Substitutions in a minibinder against a DUF4288 protein

The starting design was a helical minibinder of 68 residues, set against a helix of a DUF4288 domain-containing protein from Bacteroidota. The structures were all models, and the effects on binding were predicted from their interfaces rather than measured.

Target sequence: MWYIAKIVFQIKGEGMQKQQFDEHLRLIEAENFEDAFFIARMLGISFEETLINQEHGLVRWEFVNVAELRPLKLKSGIELHSQVRELDEPNQYVTYIHNQAACMQLEARPVF

Starting design: NSPKNLKSISDLFEFISELKDKGMSIDDIVKEVMKVLKKSPLFKKFINMGFSEKTIIKLLYFYLEHFQ

Modelled complex:
Amino acid sequence: MWYIAKIVFQIKGEGMQKQQFDEHLRLIEAENFEDAFFIARMLGISFEETLINQEHGLVRWEFVNVAELRPLKLKSGIELHSQVRELDEPNQYVTYIHNQAACMQLEARPVF
Amino acid sequence: NSPKNLKSISDLFEFISELKDKGMSIDDIVKEVMKVLKKSPLFKKFINMGFSEKTIIKLLYFYLEHFQ
Repeated sequence: MWYIAKIVFQIKGEGMQKQQFDEHLRLIEAENFEDAFFIARMLGISFEETLINQEHGLVRWEFVNVAELRPLKLKSGIELHSQVRELDEPNQYVTYIHNQAACMQLEARPVF
Repeated sequence: NSPKNLKSISDLFEFISELKDKGMSIDDIVKEVMKVLKKSPLFKKFINMGFSEKTIIKLLYFYLEHFQ
């Protein structure tokens, strides 16, 4: 049985003014929800990382927890992720999305 | 301190709960759990999934430090 997990990390580093978080969406094959949850937490811990930035010191991804976990029935059109965003400049966001789509279309089409 | 056969994650949490009820420290619980877990089918399953012993130990500390 397949599950989708949202695995959340906090990014910590010297001199960082803003609080940063990294959210991973990952597929998990497990027998049941309890197993999937345990495996999702193991994945989060296994992906903790510390990098050395000579200009900013140590930067680390610290596992926080699993924020979402649900079963998936793999079928065309299933919802993997949904997020509501509030933005001050919606037209800029809409233009950005269209530009991303155009870029993907160019990559998929032969250019001679 | 009877040997446990850990086949499932539910078995693992039950064992941890028993050790907590004895008043064992977190370090001692992790040590005892790993001793039993390494001989169990559950451990082989985790290793086959690509998880290291170090990762499993860190997960046990995470559970013991964040859940009572």

From the binder's first helix, Ile9, Leu12 and Phe13 gathered around target Phe38. In the third, Phe46 covered target Phe38 and Met42, Met49 touched Ile39, and Lys45 formed a salt bridge with Asp35. The loop residue Phe51 lay across target Ile39, Met42, Leu43 and Ser46. The fourth helix contributed Thr55, Lys58, Leu59, Phe62 and Tyr63, reaching target Arg41, Ile45, Glu48 and the strand residue Phe63. Each candidate carried substitutions in the binder and was compared with the reference, the best design up to that point, initially this one.

The first candidate, Leu60Val, had weaker predicted binding. Neither side chain held a steady contact with the target, so the interface did not explain the loss. Valine is shorter and less suited to a helix, and may have supported the fold less well.

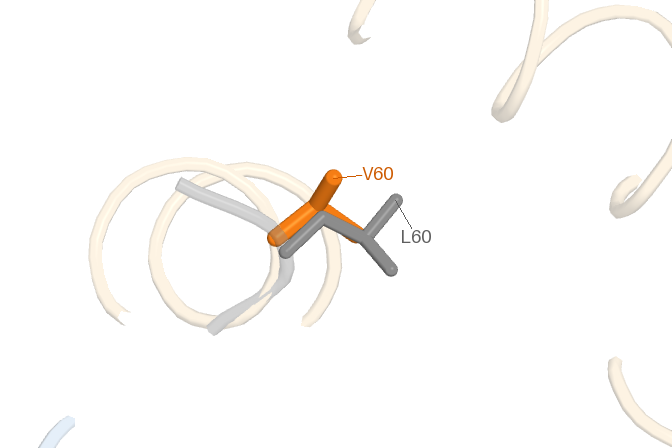
Leu60Val, with no target residue near enough to draw; close-ups show the old side chain in gray, the new in orange and target residues in blue. The close-ups each come from a single predicted structure, whose polar contacts are dashed; the text follows the consensus of the predictions, so the two can differ.

Phe51Gln/Leu59Asn/Tyr63Glu had a strongly negative predicted effect, and the binder could no longer be placed with confidence. Leu59 had rested on target Phe38, Arg41, Met42 and Ile45, while Tyr63 had touched Phe38 and hydrogen-bonded to Arg41. Making both polar along with Phe51 probably left a greasy surface without a suitable partner, although the blame could not be divided.

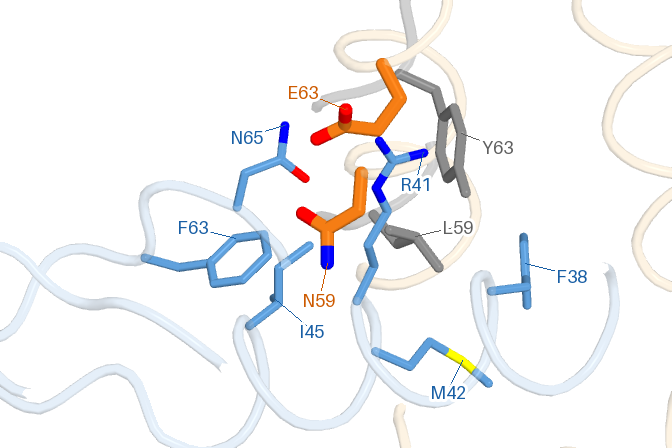
Leu59Asn and Tyr63Glu, laid onto the reference pose, with target Phe38, Arg41, Met42 and Ile45.

With Ile9Met/Ile56Val/Leu59Phe, predicted binding was weaker. Phe59 met the same target residues as the leucine, Val56 settled against Met42, and binder Phe62 reached Val64. However, Met9 gave up target Asp35, Leu12 lost Phe38, and Phe46 lost Met42. One reading is that the larger ring at 59 propped its neighbors away from the target.

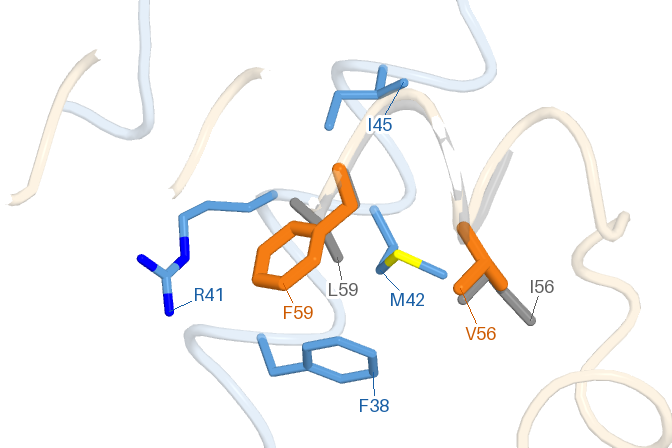
Leu59Phe and Ile56Val beside target Phe38, Arg41, Met42 and Ile45.

Thr55Val left predicted binding essentially unchanged. Valine has nearly the shape of threonine, with a methyl in place of the hydroxyl, and it leaned on target Ser46 just as before. The hydroxyl appeared to be dispensable.

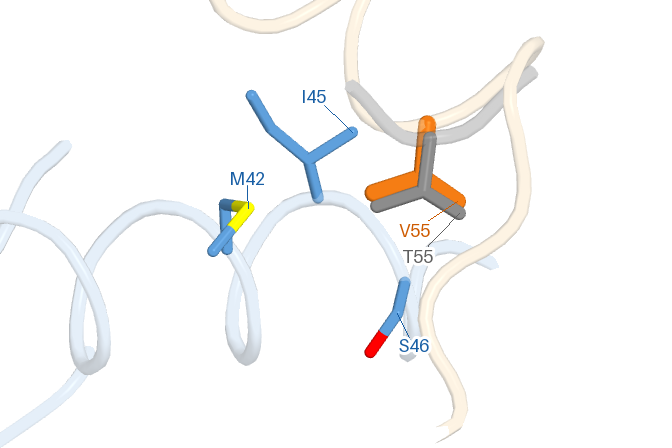
Thr55Val with target Met42, Ile45 and Ser46.

For His66Tyr, the predicted effect was neutral. Neither ring, near the end of the fourth helix, engaged the target consistently, so there was little to gain or lose.

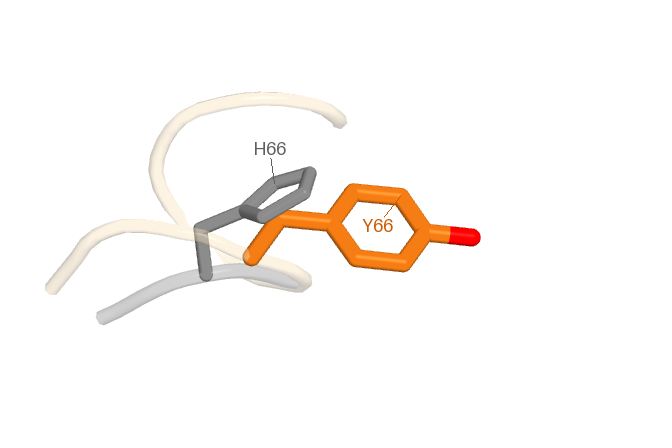
His66Tyr, with no target residue close enough to be drawn.

Ile9Glu/Lys45Ala/Leu59Glu weakened predicted binding and left the pose uncertain. Ile9 had packed against target Asp35 and Phe38, and Lys45 had paired with Asp35. The candidate thus removed a positive charge near that aspartate, added a negative one, and put another where Leu59 had been tucked among mostly hydrophobic residues. Any of these could have been costly.

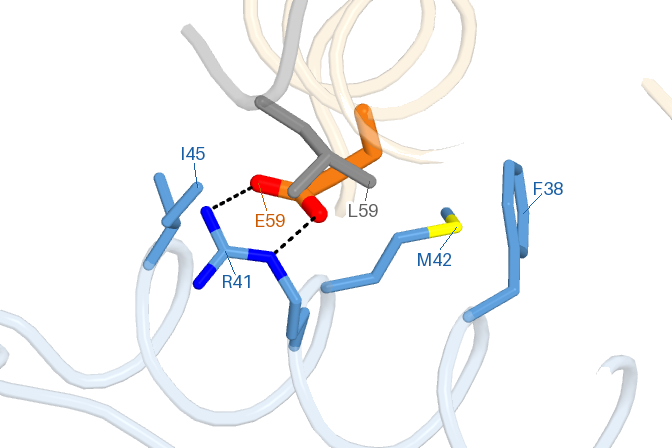
Leu59Glu with target Phe38, Arg41, Met42 and Ile45.

Predicted binding was much weaker for Ser10Glu/Phe46His/Phe51Arg, which had no reliable pose. Ser10 had only grazed target Glu34, where a glutamate might be repelled. The two phenylalanines had together covered the target helix from Phe38 to Ser46, and a polar ring and a charged chain were presumably poor replacements on that surface.

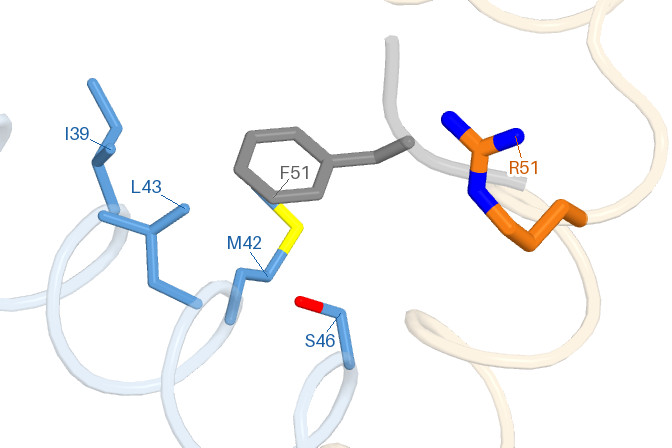
Phe51Arg, laid onto the reference pose, with target Ile39, Met42, Leu43 and Ser46.

Phe51Leu/Phe62Tyr/Tyr63Trp gave a large negative predicted effect, with no dependable placement on the target. Each swap looked conservative. Yet leucine lacks the broad face of Phe51, tyrosine added a hydroxyl to the ring that had met target Ile45 and Phe63, and tryptophan added bulk while removing the hydroxyl available to target Arg41. Shape may have mattered as much as hydrophobicity.

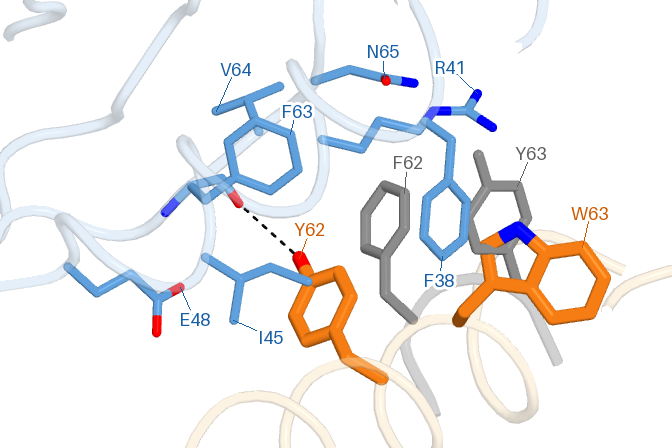
Phe62Tyr and Tyr63Trp with target Phe38, Arg41, Ile45, Phe63 and Asn65.

The predicted effect of Phe13Trp/Lys45Met/Tyr63Trp was negative, and its pose was doubtful. Both Phe13 and Tyr63 had touched target Phe38, so two tryptophans may have crowded it. Methionine at 45 also could not supply the salt bridge to target Asp35, which offered another possible cause.

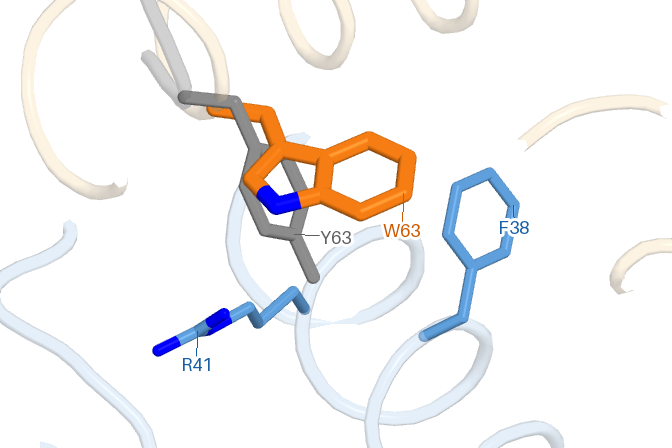
Tyr63Trp beside target Phe38 and Arg41.

Phe46Leu/Thr55Val/Phe67Asn made little difference to predicted binding. Leu46 kept target Phe38 but lost Met42, while Val55 spread onto Met42 and Ile45 and binder Phe62 picked up Val64. Asn67 only brushed target Arg41, on which the phenylalanine had rested. Gains and losses may have cancelled, but in this combination neither ring was essential.

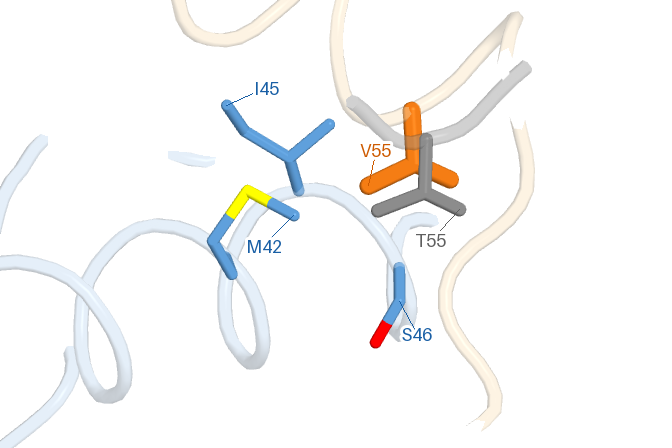
Thr55Val with target Met42, Ile45 and Ser46.

Lys45Thr/Phe46Glu/Phe67Tyr made predicted binding far weaker, and no trustworthy pose emerged. The salt bridge to target Asp35 was no longer possible, and the ring that had touched target Arg41 gained a hydroxyl. The likeliest culprit was the carboxylate replacing Phe46 against target Phe38 and Met42, since an uncharged, greasy leucine had been tolerated there.

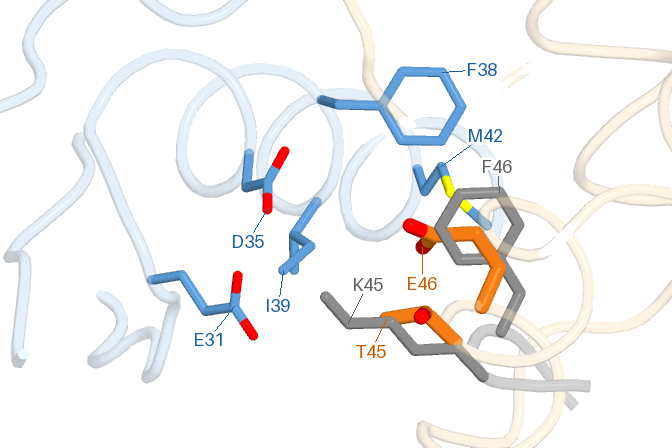
Phe46Glu and Lys45Thr with target Asp35, Phe38, Ile39 and Met42.

Asn48Lys had no appreciable predicted effect. This position in the binder's third helix made no lasting contact with either side chain, and the added charge found no partner on the target.

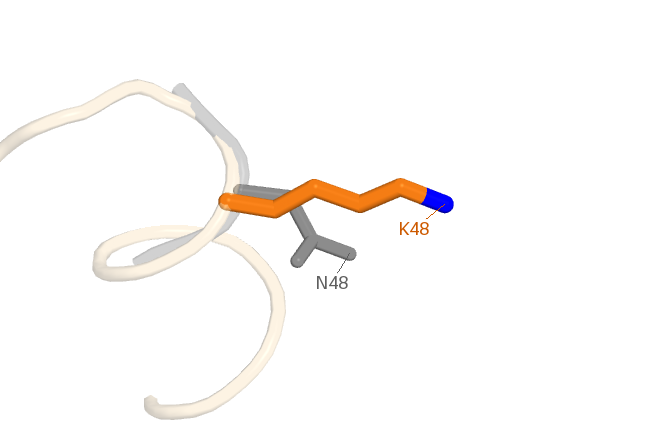
Asn48Lys, with no target residue within drawing range.

Leu12Met came out weaker in predicted binding. Both residues packed against target Phe38, so the contacts alone gave no reason. The branched leucine may have filled the space more snugly than a flexible methionine, which pays more to be held still.

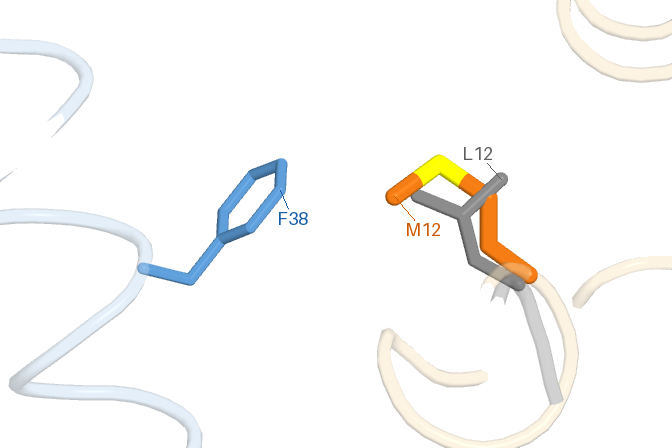
Leu12Met next to target Phe38.

Predicted binding was stronger with Phe13Leu/Thr55Val/Phe67Ser, and this candidate became the reference. Leu13 kept target Phe38 and added Glu34, Val55 touched Ile45 as well as Ser46, and binder Ile9 now reached Ile39. Ser67 let go of target Arg41. Thr55Val had been neutral alone, so the gain probably needed at least one of the other substitutions. Perhaps a smaller residue at 13 let the first helix seat better.

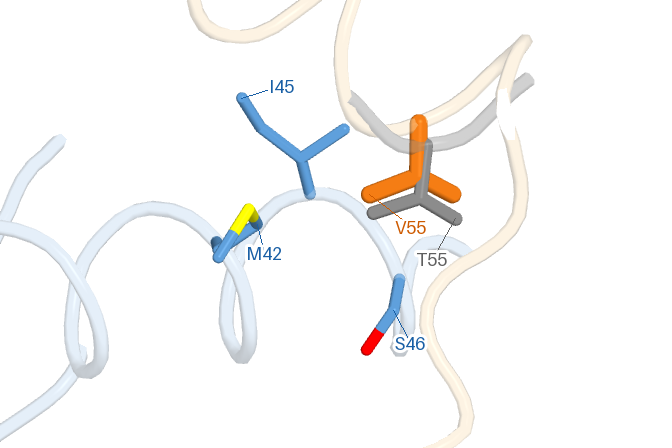
Thr55Val with target Met42, Ile45 and Ser46.

On this new reference, Leu13Tyr/Phe51Met/Lys58Ser had a sharply negative predicted effect and no convincing pose. It returned a ring to position 13 beside target Phe38, removed the one lying on Met42, Leu43 and Ser46, and took away the lysine that had packed on target Ile45 and paired with Glu48. Every candidate lacking Phe51 had now fared much worse, though each carried other substitutions too.

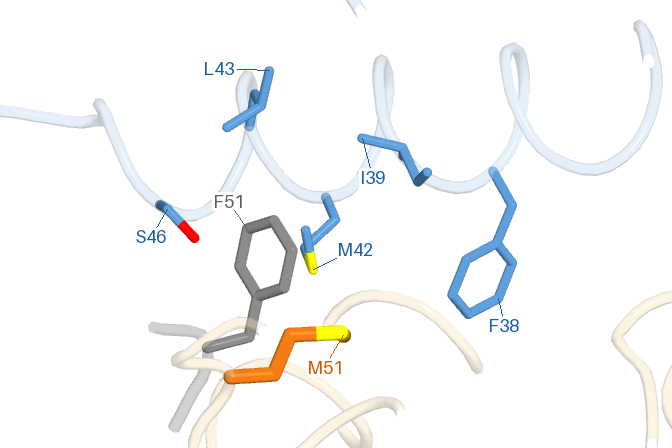
Phe51Met with target Phe38, Ile39, Met42, Leu43 and Ser46.

Leu59Gly strengthened predicted binding and was carried forward into the reference. The leucine had touched target Phe38, Arg41, Met42 and Ile45, whereas glycine only skimmed Phe38, Met42 and Ile45, and binder Lys58 lost its salt bridge to Glu48. In exchange, Val55 gained target Met42, and Leu60 and Tyr63 came onto Phe38. Glycine usually costs a helix some stability, but here removing the side chain seemed to let the fourth helix lie closer. That would fit the earlier losses with phenylalanine, asparagine and glutamate, all of which still took up room, although none was tested alone.

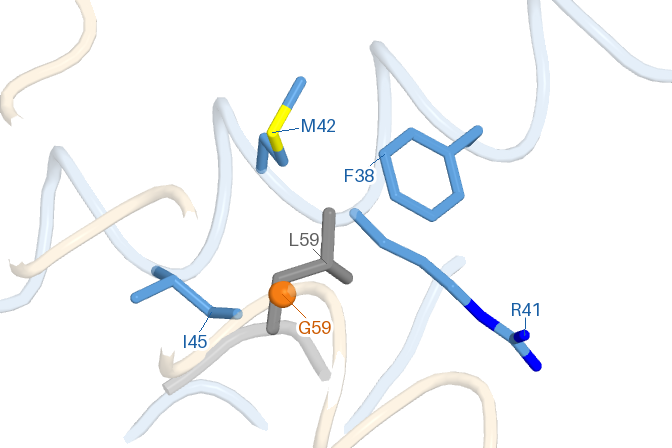
Leu59Gly with target Phe38, Arg41, Met42 and Ile45.

With Ile56Thr, predicted binding stayed about level. Threonine rested on target Met42, which isoleucine had hardly reached, but binder Val55 lost Met42 and Leu60 lost Phe38. The packing seemed merely to have been redistributed, and Ile56 was kept.

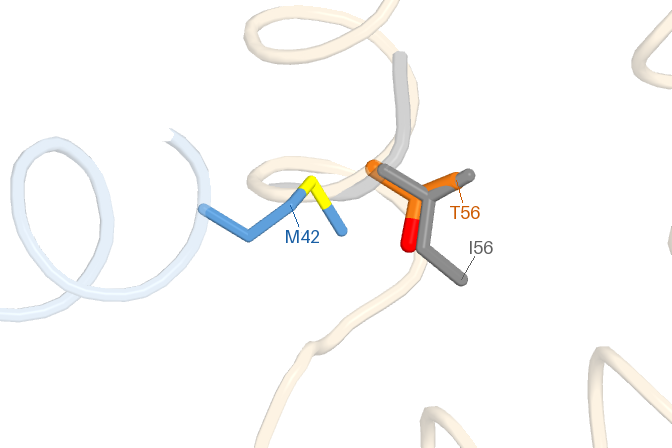
Ile56Thr beside target Met42.

The predicted effect of Ser17Ala/Asn48Lys/Tyr63His was negligible, so the reference stood. Positions 17 and 48 stayed clear of the target, and histidine met target Phe38 as tyrosine had. By this stage Tyr63 no longer held a hydrogen bond to target Arg41, and a smaller ring apparently sufficed.

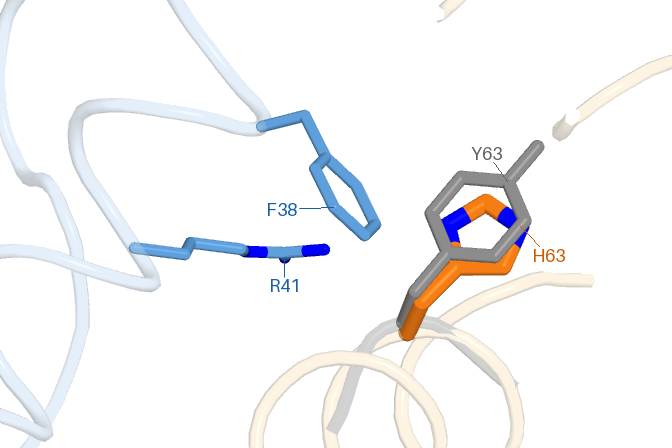
Tyr63His with target Phe38 and Arg41.

The best design overall was therefore Phe13Leu/Thr55Val/Leu59Gly/Phe67Ser, with a confidently modelled interface and much stronger predicted binding than the start.

Final design: NSPKNLKSISDLLEFISELKDKGMSIDDIVKEVMKVLKKSPLFKKFINMGFSEKVIIKGLYFYLEHSQ

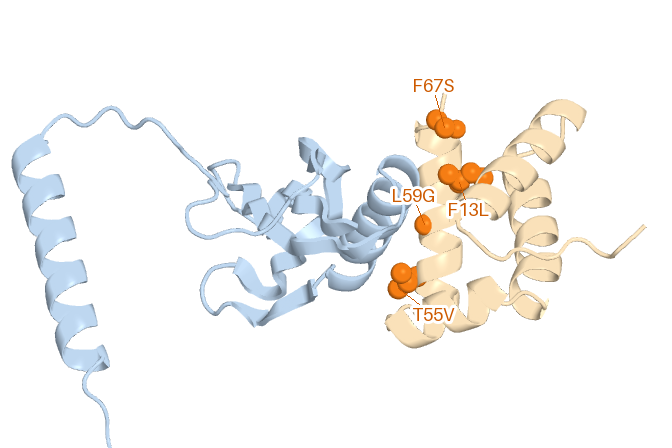
The final complex, with the target in pale blue, the binder in pale orange and the side chains that differ from the start as orange spheres.

The predictions favored close hydrophobic packing along the target helix, centered on Phe38 and Met42. Target Phe38 ended up surrounded by binder Ile9, Leu12, Leu13, Phe46, Leu60 and Tyr63. Leucine was preferred to methionine at 12 and to valine at 60, and leucine at 13 belonged to an improving combination. Position 46 accepted phenylalanine or leucine, and 63 tyrosine or histidine. Further along, Met49 covered target Ile39, and Phe51, never successfully replaced, spanned Ile39, Met42, Leu43 and Ser46. Val55 met target Met42 and Ser46, Lys58 lay on Ile45, and Phe62 reached Arg41, Phe63 and Asn65. Position 59 did best with no side chain at all.

The predictions went against combinations that put charge on this hydrophobic face, at binder positions 9, 46, 51 or 59, or added bulk at 13, 59 or 63. The starting salt bridges to target Asp35 and Glu48 were absent from the final interface, and substitutions at 17, 48 and 66 changed little. What the models favored was a binder with fitted nonpolar side chains around Phe38 and Met42, and room for the target helix to come close.